User: The target is the sigma 54 modulation protein / S30EA ribosomal protein from the Microgenomates group.

Target sequence: MGIMELVMRIGFLWSGLDNKKERREGVVRKRLMSLGRLLSNFSKESQRARVGIYKRERWGYRVKFEMELPGKKIFAEGKGKDLIKTVVEVREKVKRQIKGHVERLRGN

Starting minibinder: DLYDEVLEQARRLGESPEEKIDALQDVHFALHAIQQGYPEEAALERLSPDQRELAALVRRLDPAGLAARGFSSRNDLFAAIDEALA

How does this design sit?

Reply: Its second helix lies across the target's strands. Binder Phe29 rests among target Leu13, Arg50, Val51, Gly52, Lys64 and Glu66, while binder Glu18, Asp22 and Asp26 face a basic patch. All structures and binding changes here come from computation, not measurement.

User: What does E18M/E45W do in the first round?

Reply: Binder Glu18 touches target Trp59 and pairs with target Lys79; binder Glu45 pairs with target Lys73. The change is predicted to be neutral. Met18 and Trp45 lie against target Trp59 and Lys73 respectively, so packing may offset the lost salt bridges. The starting design remains the current lead, which only an improvement replaces.

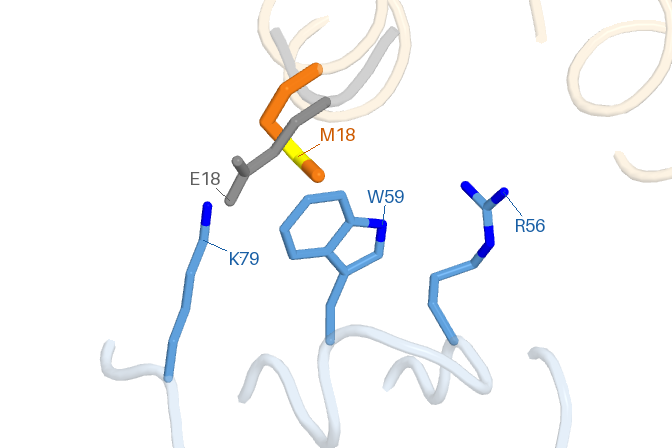
E18M, with the old side chain gray, the new one orange, and target Arg56, Trp59 and Lys79 blue. Here and below, any dashes link polar atoms that lie close in one sampled model; the text counts only contacts that most of the models share.

User: And A43E?

Reply: Binder Ala43 has no lasting target contact. Predicted affinity decreases. Glu43 forms a salt bridge with target Arg50 but approaches target Glu66, whose repulsion may outweigh that gain.

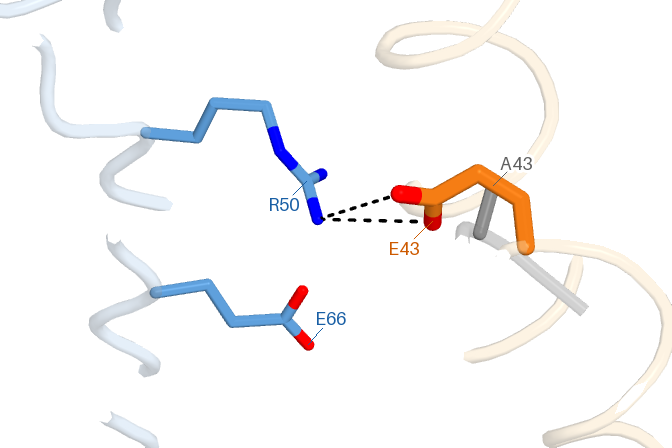
A43E beside target Arg50 and Glu66.

User: What about D26E/D82Y?

Reply: Binder Asp26 bridges target Arg62 and Lys64, while binder Asp82 grazes target Arg56. The pair is predicted to weaken binding. No reliable placement emerges, and neither mutation can be blamed individually.

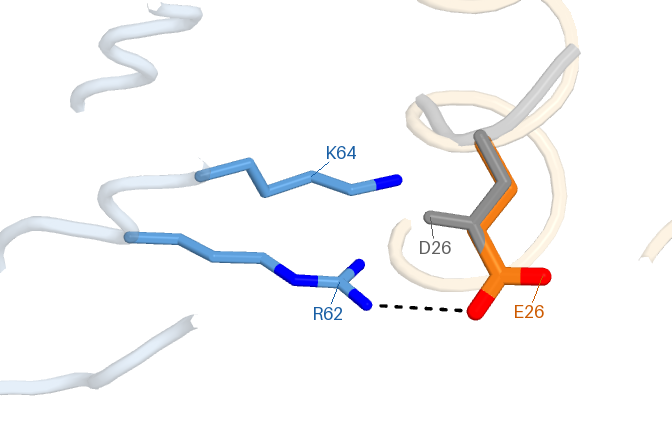
D26E beside target Arg62 and Lys64.

User: How does F29E/Y38Q fare?

Reply: Binder Phe29 occupies the central patch; binder Tyr38 leans on target Arg50 and hydrogen-bonds to target Glu68. Predicted affinity decreases sharply. The binder's position becomes uncertain, plausibly because polar groups replace aromatic packing.

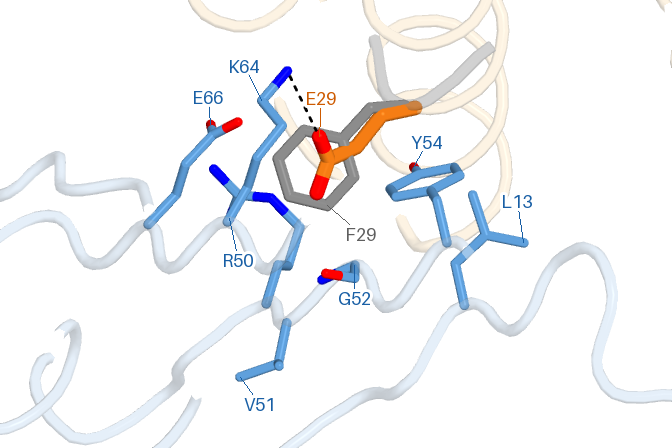
F29E among target Leu13, Arg50, Lys64 and Glu66.

User: And F29Q alone?

Reply: Besides packing, binder Phe29 has a backbone hydrogen bond with target Arg50. This mutation is predicted to be strongly deleterious. Again there is no dependable pose, suggesting that this spot needs a hydrophobic side chain.

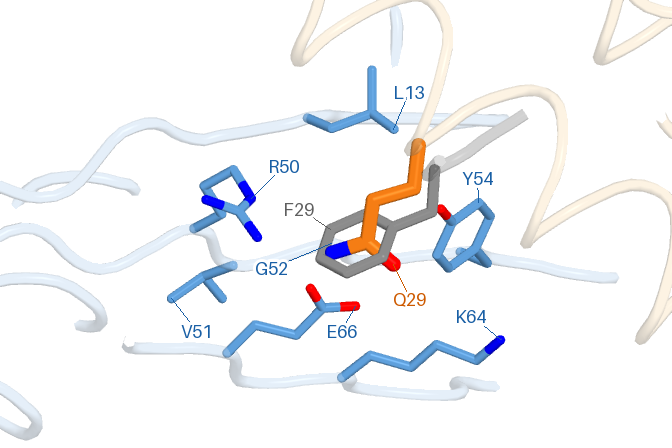
F29Q among target Leu13, Arg50, Val51 and Gly52.

User: What happens with I21T?

Reply: Binder Ile21 rests against target Arg56. Predicted affinity holds steady. Thr21 keeps that contact and adds a hydrogen bond to it, with no evident benefit.

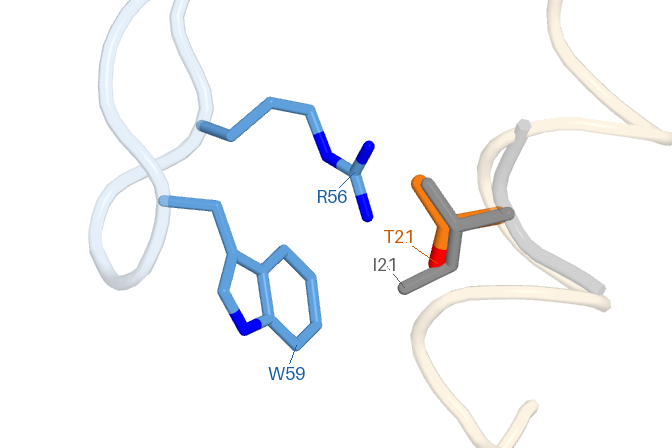
I21T near target Arg56 and Trp59.

User: And I21T/A33M?

Reply: Binder Ile21 touches target Arg56, and binder Ala33 touches target Arg50. The combination is predicted to weaken binding. Thr21 meets target Arg56 and Trp59, Met33 meets target Arg50 and Glu66, and binder Phe29 loses its backbone hydrogen bond. Since I21T alone is neutral, methionine's bulk is the likelier cause.

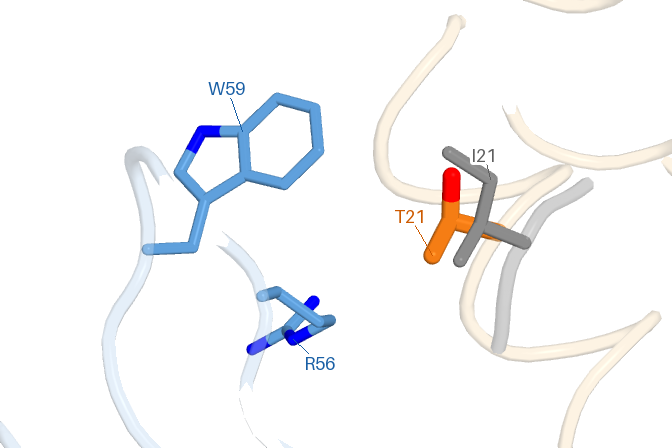
I21T beside target Arg56 and Trp59.

User: What does A33E/A43R do?

Reply: Binder Ala33 sits against target Arg50, while binder Ala43 has no regular partner. The pair is predicted to be deleterious. The complex cannot be modelled confidently, so contacts offer no explanation.

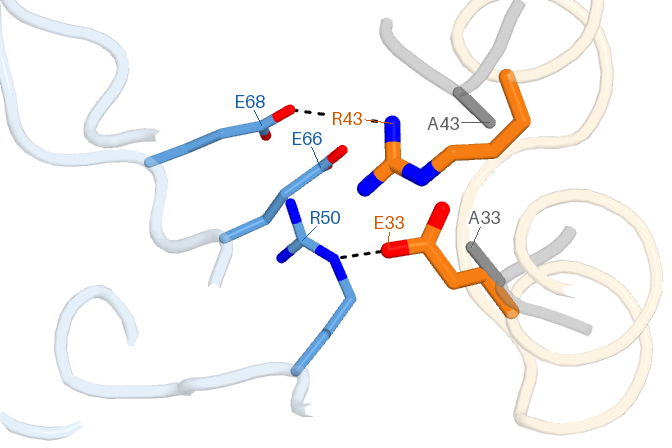
A33E/A43R near target Arg50, Glu66 and Glu68.

User: How about A33G?

Reply: This removes the binder's methyl group next to target Arg50. Predicted affinity increases. Gly33 only brushes that arginine, and binder Glu18 loses its salt bridge to target Lys79. Extra room for the arginine may help, consistent with the setbacks in rounds involving larger residues here. A33G joins the current lead.

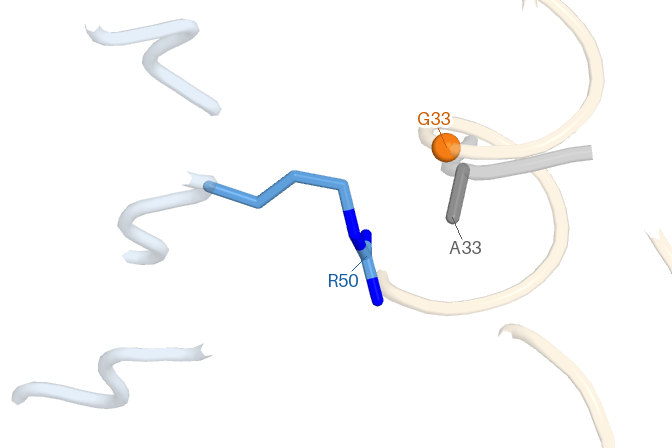
A33G next to target Arg50.

User: What about F29L?

Reply: Binder Phe29 covers the patch around target Gly52. The swap is predicted to be neutral. Leu29 retains packing with target Leu13, Arg50 and Glu66 while nearby salt bridges rearrange. Given the glutamine result, hydrophobic character seems to matter more than the ring itself.

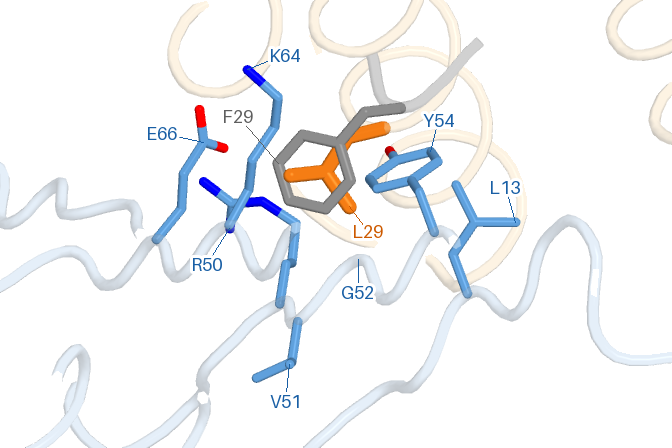
F29L among target Leu13, Arg50, Gly52 and Glu66.

User: And Q25F?

Reply: Binder Gln25 lies against target Tyr54, with a backbone hydrogen bond there and a further hydrogen bond to target Arg62. Predicted binding is essentially unchanged. Phe25 spreads over target Leu13, Ser15, Gly52, Tyr54 and Lys64, perhaps trading hydrogen bonds evenly for packing.

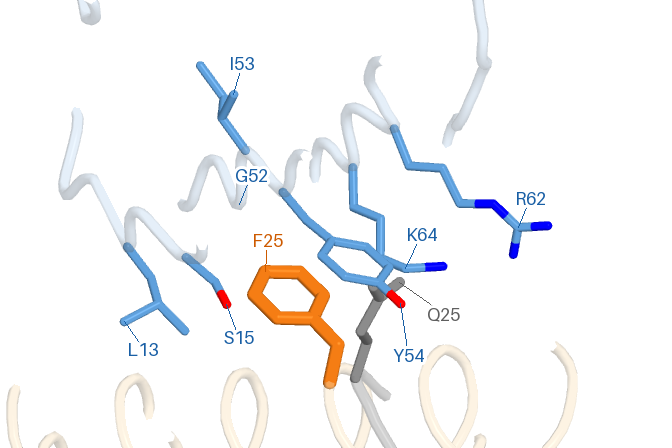
Q25F among target Leu13, Ser15, Tyr54, Arg62 and Lys64.

User: How does F29L/Y38R fare?

Reply: Binder Phe29 fills the central patch, and binder Tyr38 rests on target Arg50. Predicted affinity decreases. The binder shifts, with Leu29 touching target Leu13, Lys64 and Glu66. Arg38 pairs with target Glu66 and Glu68 but lies against the positive target Arg50. F29L alone is neutral, which points to Y38R, possibly through charge repulsion.

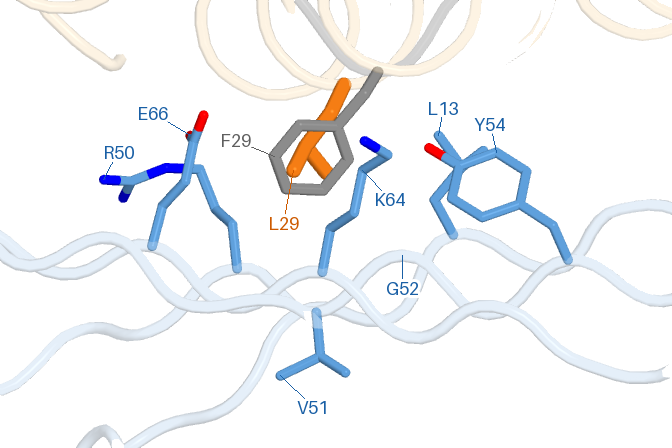
F29L beside target Leu13, Arg50, Lys64 and Glu66.

User: What does E18Q do?

Reply: In the current lead, binder Glu18 leans on target Trp59. The mutation is predicted to be neutral. Gln18 preserves that contact, so the charge appears dispensable.

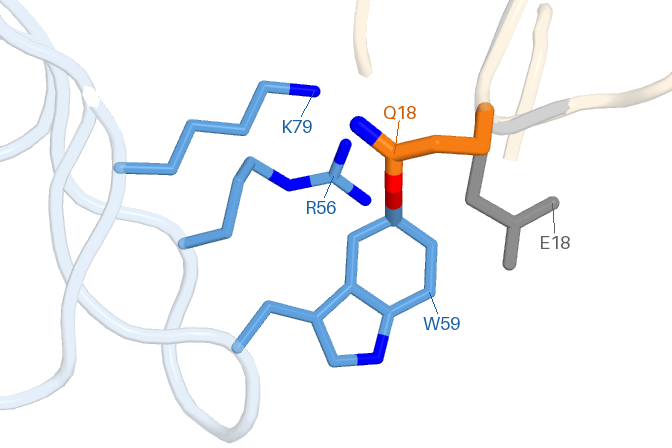
E18Q near target Arg56, Trp59 and Lys79.

User: And A42P?

Reply: Binder Ala42 makes a backbone hydrogen bond to target Lys73. Predicted affinity stays level. Pro42 keeps the bond, which probably explains the tolerance.

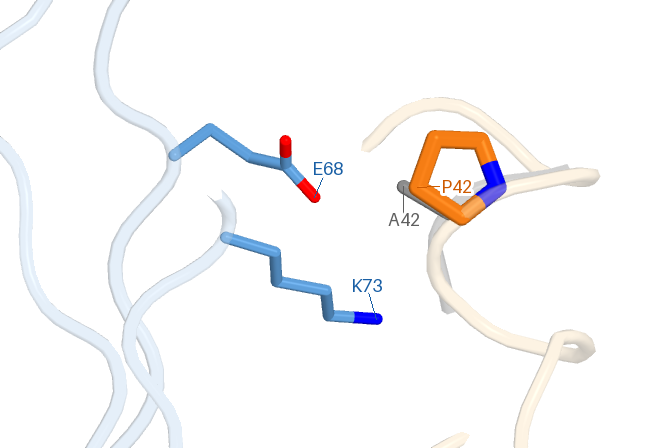
A42P beside target Glu68 and Lys73.

User: What about A42V?

Reply: Binder Ala42 starts from the same bond to target Lys73. This too is predicted to be neutral. Val42 packs against the lysine instead, apparently a fair exchange.

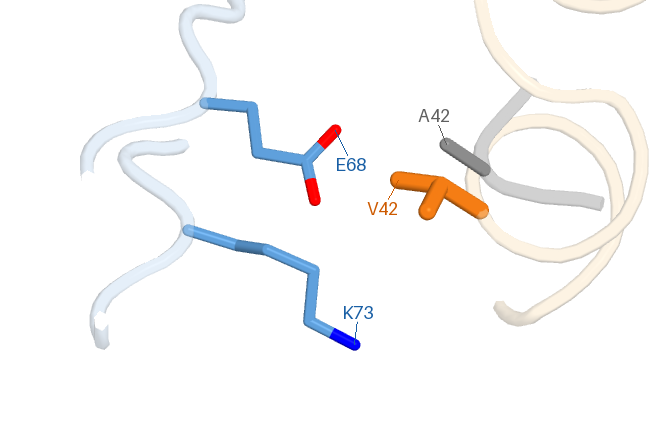
A42V beside target Glu68 and Lys73.

User: What happens with D22A/R46H?

Reply: Binder Asp22 forms salt bridges with target Arg56, Arg62 and Lys79; binder Arg46 rests on target Phe75. Predicted affinity hardly moves. Ala22 retains only a backbone hydrogen bond with target Arg62, and His46 skims target Lys73. The contacts do not explain why these losses cost so little.

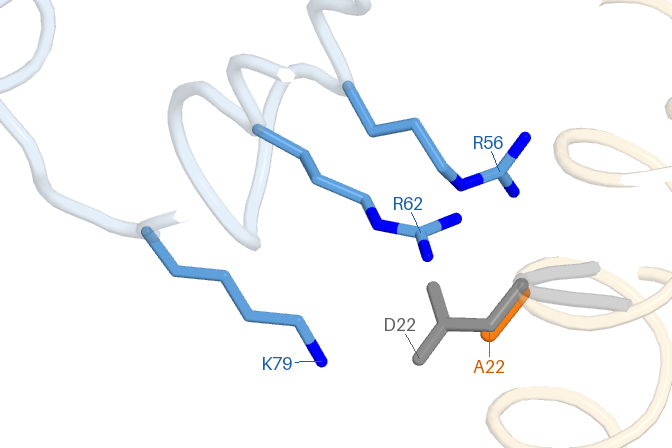
D22A facing target Arg56, Arg62 and Lys79.

User: And H28Y?

Reply: Binder His28 touches target Leu13. The mutation is predicted to strengthen binding. Tyr28 meets the same leucine, and its larger ring may cover it better. Elsewhere, binder Pro17 reaches target Trp59 and binder Glu18 pairs with target Arg56 and Lys79, although binder Gln25 loses its hydrogen bond to target Arg62. The current lead now carries H28Y/A33G.

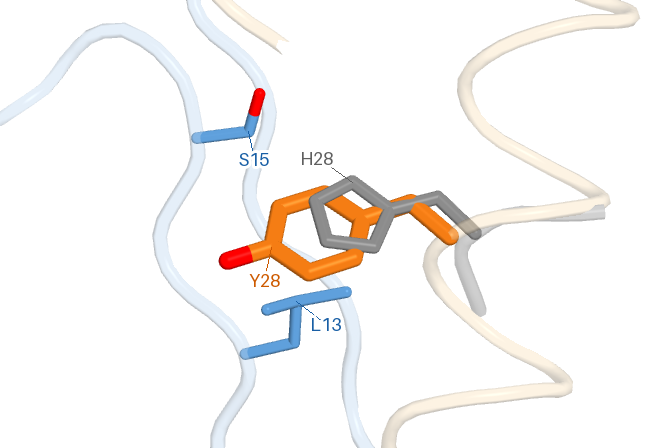
H28Y next to target Leu13 and Ser15.

User: How about I21V/Y38W?

Reply: Binder Ile21 now contacts target Trp59, and binder Tyr38 contacts target Arg50. The pair is predicted to be beneficial. Val21 touches target Arg56 and Trp59, while Trp38 stretches across target Arg48, Ala49, Arg50, Glu66, Met67 and Glu68. Binder Gln25 regains its bond to target Arg62. The indole's broad coverage is a plausible reason, but neither mutation is tested alone. Both are kept.

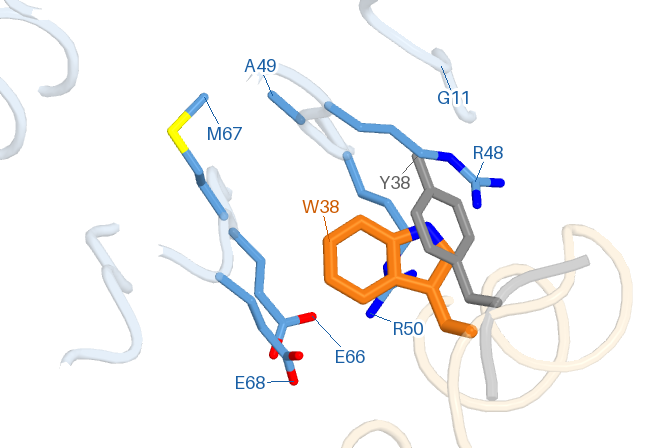
Y38W among target Arg48, Ala49, Arg50, Glu66, Met67 and Glu68.

User: Which design is best overall?

Reply: The one carrying I21V/H28Y/A33G/Y38W. Its predicted binding is far better than the starting design's, and its interface is confidently modelled.

Final sequence: DLYDEVLEQARRLGESPEEKVDALQDVYFALHGIQQGWPEEAALERLSPDQRELAALVRRLDPAGLAARGFSSRNDLFAAIDEALA

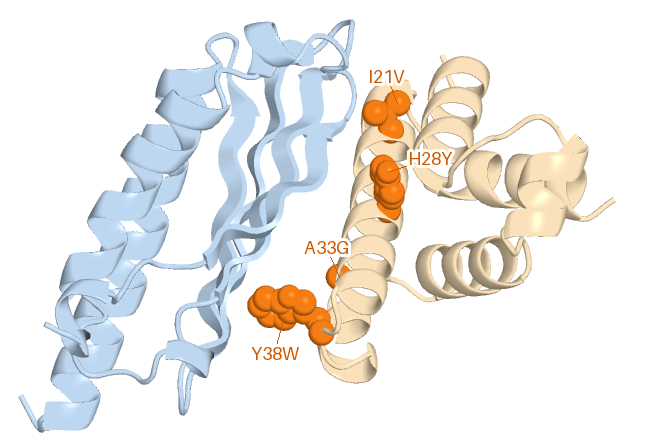
The final complex, with the target pale blue, the binder pale orange and side chains that differ from the start as orange spheres.

User: What does this target want from a binder?

Reply: The predictions favor hydrophobic coverage of its strands. Binder position 29 anchors the interface with phenylalanine or leucine. Around it, they favor tyrosine at 28 over target Leu13, glycine at 33 beside target Arg50, and tryptophan at 38 in combination with valine at 21.

Acidic binder residues complement the target's basic patch, though the charges at 18 and 22 appear replaceable. Binder Asp26 is safer kept, with the caveat that its only replacement comes alongside another mutation. Binder positions 25, 42, 45 and 46 tolerate the changes tried.

The predictions argue against polar residues at binder position 29, glutamate at 43 and, more tentatively, bulk at 33 or arginine at 38. Target Arg50 and Glu66 lie close together, so a charge that attracts one risks repelling the other.